Tuning a minibinder against a peptidase A4 family protein

A lone lysine stood out at this site, the only basic residue on a surface rich in acidic and aromatic side chains. It belonged to our target, a peptidase A4 family protein from Paenibacillaceae.

Here was the target: MVNHPCLTDKSNASNKQSSAFGWSSKNWSGYTVTGRKGAFNRISGEWIVPYVKPTYKSTYSSAWIGIDGFKNSSLIQTGTGHEFVNGIARYYAWWEILPDAETVISFPVYPGDHMKGTITKISHTKWSITLRNLSRNWTFRTLQRYTGPQTSGEWIMEAPEVDGSIAKLARVCTTYFNCCRINGKRPRLTLSNGGIMVQNNITVAVPSSPSHRGDSFSVKRIY

And here was the starting minibinder, 64 residues long: DRFRGRDYNEVFREALEKGEPEVEAFLEYLRKNHPKYGERKEKALERYRNGEIEIADLFVISPR

Predicted starting complex, target first:
């Protein structure tokens, strides 16, 4: 469990690979896979909830898995939030189906917790969202209606939109994603699937190169 | 409704190109059908009109 070999790589050299990544975004960093309509009916992944350092201004981050949203405005997702607001570090779990607002999951999240998310198509319009905290031994599941195009799957560290603008990314420790799966199989990620977060021409966050098996990586805040 | 089922970033982009009456029609649709999403888009549009964000920022995909 916690000795999973994907979790302990200190040699994150992602900074010098930023020119080799396949995409950039003002608010996303991580890895995506893309396909034709209906290509993706299941995504899963694991991550370690990062610690948030104090900041003078309010800062926000989230780590999540999802289907869609890469080149369209549909998105089904679940993840954790990590923010420093009004002098308080806050950590929480959530799920969301755009355009509806996120739903907070009332089970606890702490920095260093080992999370596992799974989103699976059950039938034509019915989907399962499962989020587990393996460190706290809880599981949340919900069945929801979703009818997006199913054209991307992704594992993301995000600076979310707050009050109408992209928030300043929280001062998070490196976020580790492991055991990424798409349609139940290893996604065989390469640098071309990876993307950097760039704001005002400054690189804010960068993923590592993928692991040898193409199913794990980390995201490092660098500015 | 002429907006239902469409990609809302495409709709928003088209509305901005067509002008204020179309933008207001889309925002009214969002207020009725997706109020939290509509609230976020109205706030973003306000910031854009005030010069606080760039036009591309109207189309970011973000969890909340």

Every structure and outcome here came from computation, and none was confirmed by experiment. Each mutant was made from the best design so far, the current lead, and compared with it. Mutations were carried forward only when their mutant took the lead.

1. With His34Tyr on the binder, predicted binding went up. This loop histidine had rested against the target's Pro99, and tyrosine kept that contact while also reaching Asp100. Its larger ring probably covered more of the target's loop. This mutant became the current lead.

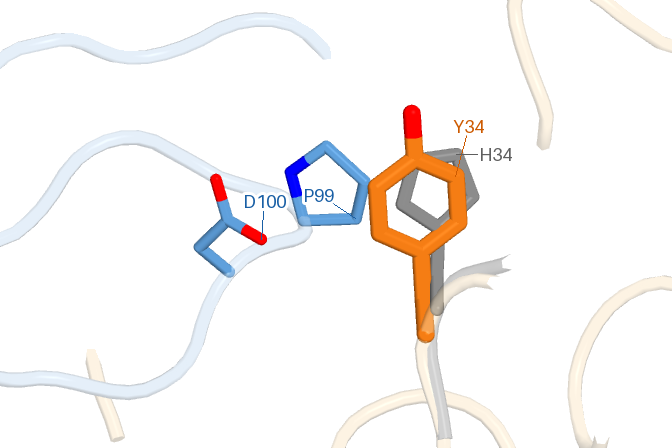
His34Tyr beside target Pro99 and Asp100, with the old side chain gray, the new one orange and the target's residues blue. These views use one predicted model apiece and draw its polar contacts as dashes; a bond that most other predictions lack is treated as absent in the text.

2. Ile53Lys greatly weakened predicted binding. The binder's loop isoleucine had only grazed the target's Gly164 and Ser165, yet the mutant could not be placed with confidence. Such light contacts did not explain so large a loss.

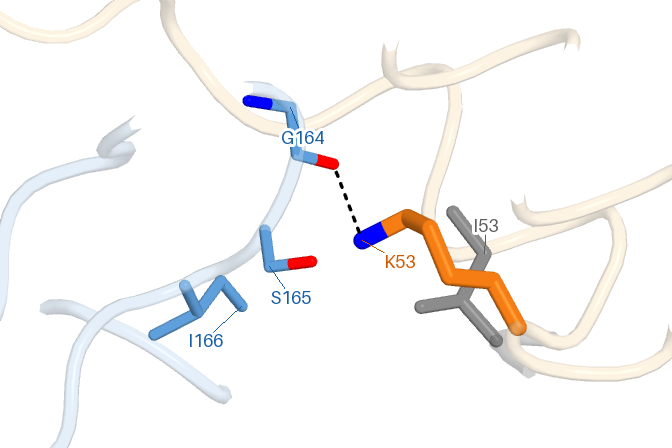
Ile53Lys near target Gly164, Ser165 and Ile166.

3. Lys43Leu roughly matched the current lead in the predictions. From the binder's third helix, lysine had touched the target's Asp163 and Gly164. Leucine touched only Asp163, and the binder's Arg47 lost its salt bridge to that residue. These losses apparently cost little, but with no gain, lysine stayed.

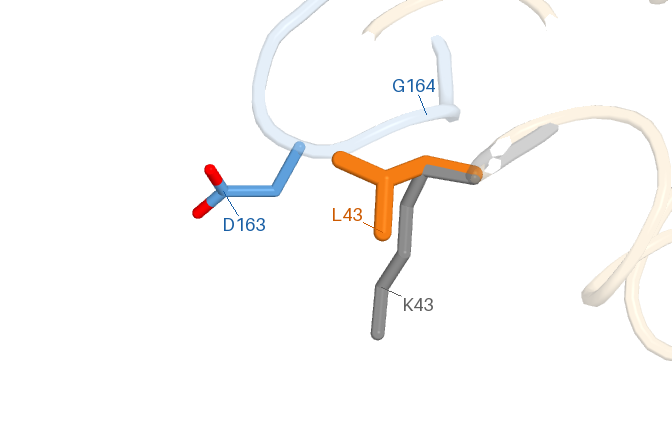
Lys43Leu beside target Asp163 and Gly164.

4. With Ser62Val and Pro63Ile together, predicted binding fell sharply. In the binder's tail, serine had hydrogen-bonded to the target's Glu158 and the backbone of Glu161, while proline lay against target Trp64, Gln77, Trp94 and Glu158. No reliable pose emerged. Losing the serine hydroxyl may have hurt, but neither mutation was tested alone.

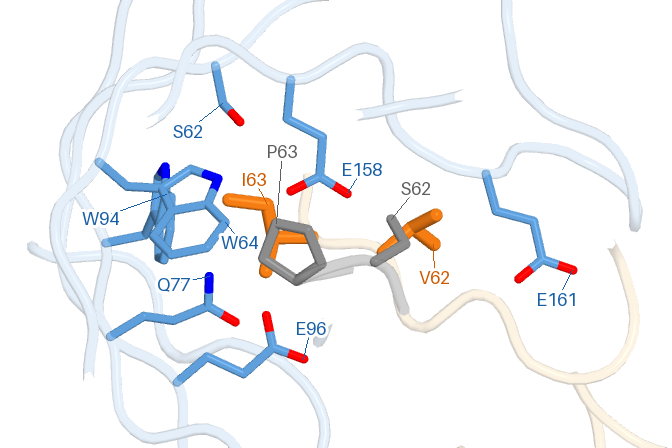
Ser62Val and Pro63Ile among target Trp64, Gln77, Trp94, Glu158 and Glu161.

5. Asp57Tyr severely weakened modelled binding. The aspartate, on the binder's fourth helix, had formed a salt bridge with that lone lysine, the target's Lys26. Tyrosine left the binder's placement uncertain, plausibly because a bulky, neutral ring could not replace the charge pairing.

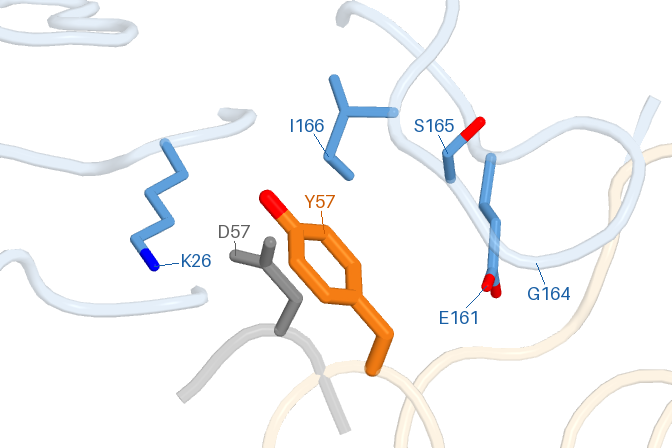
Asp57Tyr near target Lys26, Glu161 and Ile166.

6. Val60Arg with Arg64Ala fell far short of the current lead in predicted binding. In the binder's tail, valine had leaned on the target's Ile166, while Arg64 made a salt bridge to target Glu83 and hydrogen bonds to Tyr92 and Glu96. The mutant had no dependable pose. Giving up the hydrophobic contact, the salt bridge or both could have been responsible.

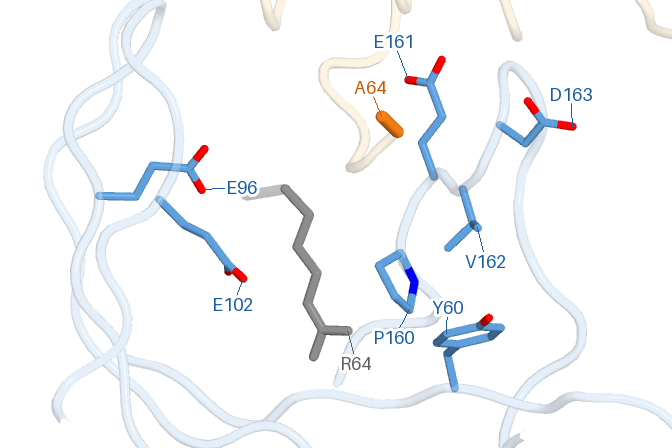
Arg64Ala, laid onto the earlier design's pose, near target Glu96, Glu102 and Pro160.

7. With Asp7Thr, predicted binding dropped steeply. This binder loop aspartate had sat against the target's Asn72 and Ser73, hydrogen-bonding to the serine's side chain and backbone. Threonine gave no trustworthy arrangement, perhaps because its hydroxyl could not reproduce the carboxylate's bonds.

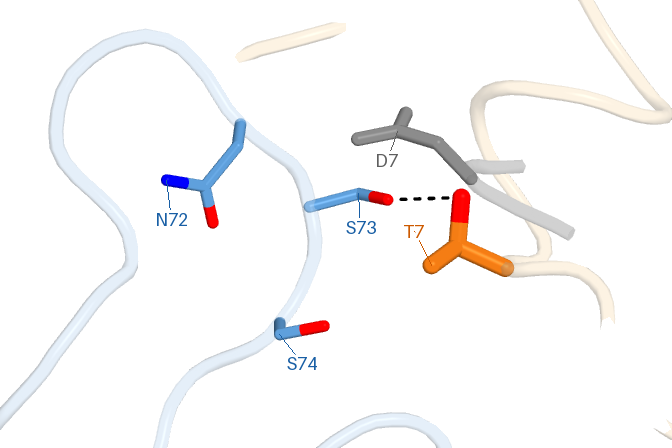
Asp7Thr beside target Asn72, Ser73 and Ser74.

8. Ile55Glu with Ala56Ser improved predicted binding. Neither position, both on the binder's fourth helix, had been in steady contact with the target. Glu55 still was not, but Ser56 hydrogen-bonded to the target's Lys26. That bond offered a plausible explanation, although the mutations were never separated. Both passed into the current lead.

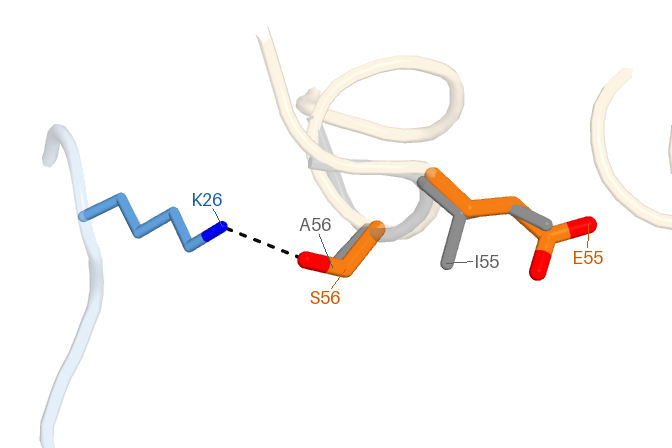
Ile55Glu and Ala56Ser with target Lys26.

9. Tyr34Phe came out about level with the current lead in predicted binding. In this binder loop, phenylalanine covered the target's Pro99 and Asp100 just as tyrosine had, suggesting that the ring mattered more than the hydroxyl. Tyrosine was retained.

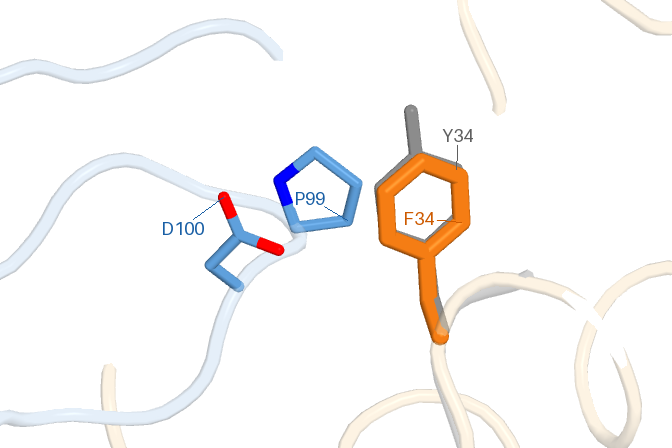
Tyr34Phe beside target Pro99 and Asp100.

10. With Ile61Leu, computed binding went down. This tail isoleucine had nestled against the target's Trp28, Gly69 and Ser73, its backbone hydrogen-bonding to Asn27 and Trp28. Leucine reached target Leu98 but lost both the packing and the bond with Trp28. The binder's Pro63 also left target Gln77, and its Arg64 lost a backbone bond to target Glu96. Moving one branch seemed to shift the tail.

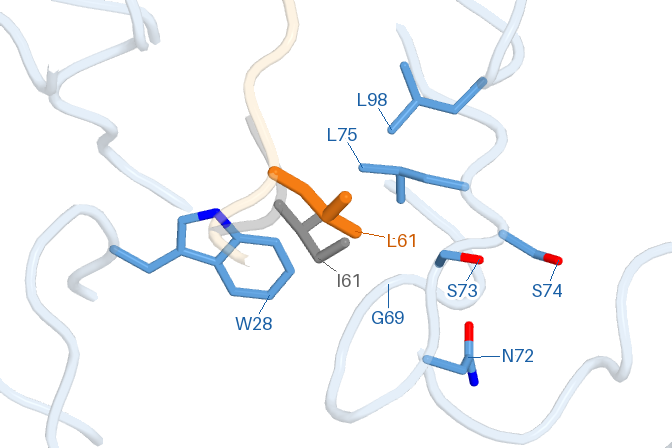
Ile61Leu among target Trp28, Gly69, Ser73 and Leu98.

11. Asp57Pro greatly weakened predicted binding. Again the binder gave up an aspartate paired with the target's Lys26, and again its placement became unreliable. Proline may also have strained the helix, but the missing charge was what it shared with tyrosine.

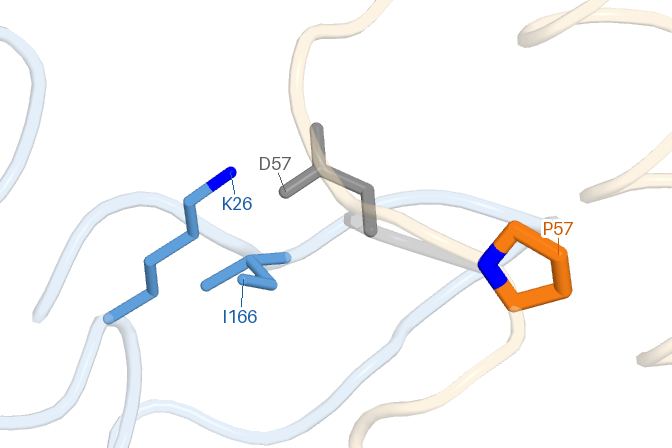
Asp57Pro, laid onto the earlier design's pose, near target Lys26 and Ile166.

12. Tyr34Met trailed the current lead by a wide margin in predicted binding. Where the binder's tyrosine had covered target Pro99 and Asp100, methionine yielded no convincing complex. Since phenylalanine had served about equally well, this patch probably favored a broad, flat ring over a flexible hydrophobic chain.

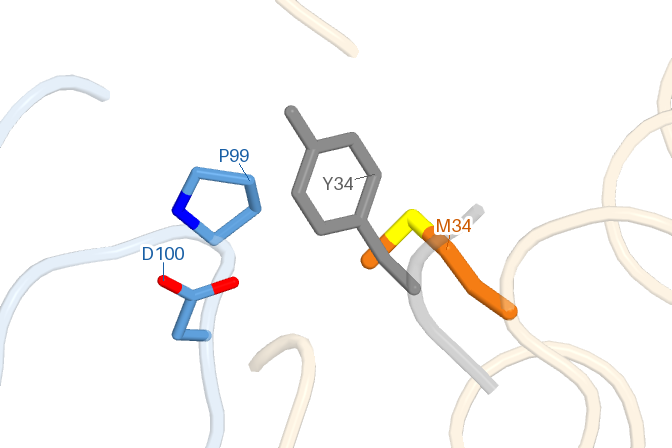
Tyr34Met beside target Pro99 and Asp100.

13. With Ala44Leu, predicted binding declined. Alanine, on the binder's third helix, had rested on the target's Gly164, and leucine touched Glu161 as well. The added contact did not explain the decline, though a larger side chain may have crowded the helix against the target's loop.

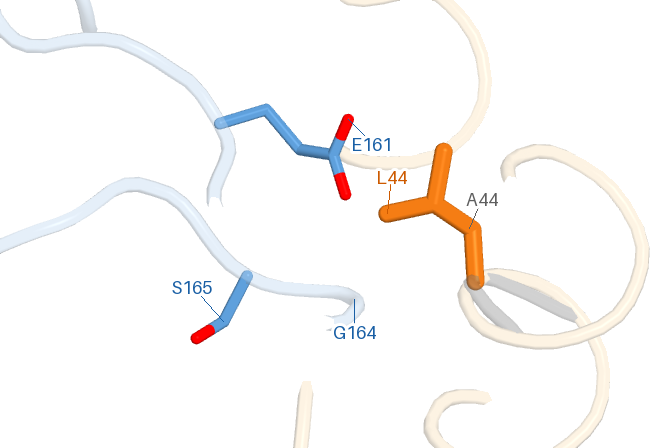
Ala44Leu near target Glu161, Gly164 and Ser165.

14. Tyr37Ile weakened modelled binding. Both side chains reached the target's Pro99 from the binder's third helix. Elsewhere, binder Tyr8 gained packing against target Ser73, while binder Ile61 lost touch with target Gly69. Aromatic rings stack well on proline, and a branched substitute may have seated the binder differently.

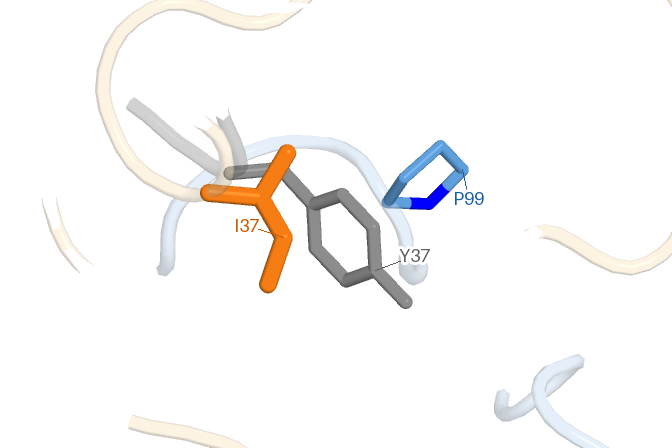
Tyr37Ile beside target Pro99.

15. Pro63Arg far outperformed the current lead in predicted binding. The tail proline had lain against the target's Trp64, Gln77, Trp94 and Glu158. Arginine lay along the target's Ser62, Tyr92 and Trp94, formed a salt bridge with Glu102, and hydrogen-bonded to Tyr92 and, through its backbone, Glu158. The binder's Arg64 lost its own bond to Tyr92. A long, positive side chain apparently suited this acidic, aromatic pocket, and the mutant took the lead.

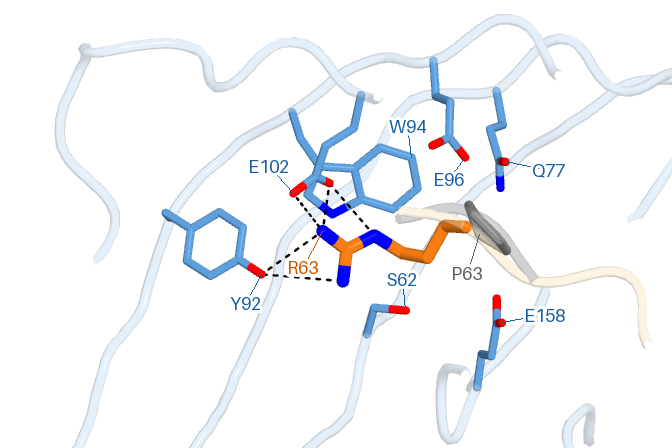
Pro63Arg among target Ser62, Tyr92, Trp94, Glu102 and Glu158.

16. With Ala44Val and Ile61Phe together, predicted binding plunged. The binder's helical alanine had met target Gly164, and its tail isoleucine had fitted against target Trp28, Gly69 and Ser73. The mutant could not be reliably positioned. Both mutations added bulk where leucine had already fared worse, so either could have spoiled the fit.

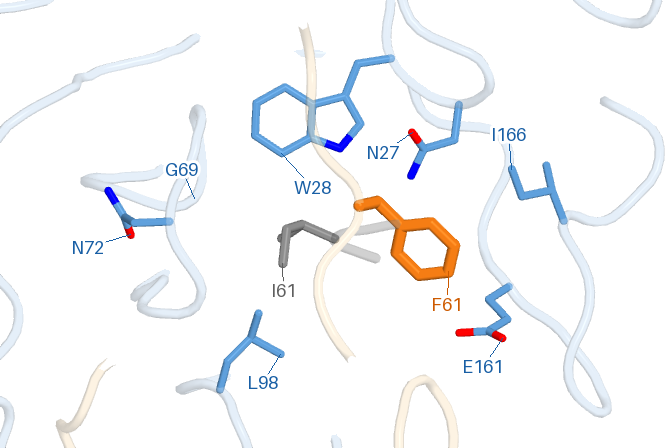
Ile61Phe among target Asn27, Trp28, Gly69 and Leu98.

The best design overall was therefore mutant 15, carrying His34Tyr, Ile55Glu, Ala56Ser and Pro63Arg. Its predicted binding was far better than the starting design's, and its interface was modelled with confidence.

Its sequence was: DRFRGRDYNEVFREALEKGEPEVEAFLEYLRKNYPKYGERKEKALERYRNGEIEESDLFVISRR

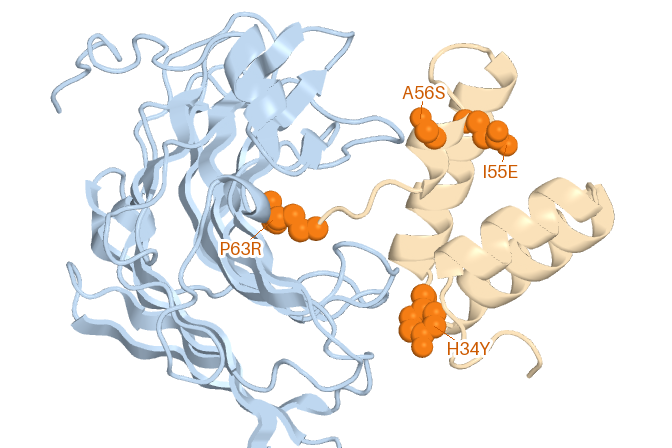
The whole final complex, with the target pale blue, the binder pale orange and the side chains that differ from the start as orange spheres.

So what did this target want from a binder? The predictions favored a closely fitted tail, above all an arginine at binder position 63 reaching the target's Tyr92, Trp94 and Glu102, along with isoleucine at 61 against target Trp28. The binder's Val60, Ser62 and Arg64 looked worth keeping, although they were changed only in paired mutations.

Beyond the tail, the predictions favored tyrosine or phenylalanine at binder position 34 and tyrosine at 37 over target Pro99, aspartate at 7 beside target Ser73, and a small alanine at 44 against target Gly164. For the target's Lys26, they favored aspartate at binder position 57, with a neighboring Ser56 that arrived together with Glu55. They argued against removing those rings or aspartates, enlarging position 44, reshaping position 61 or putting lysine at 53.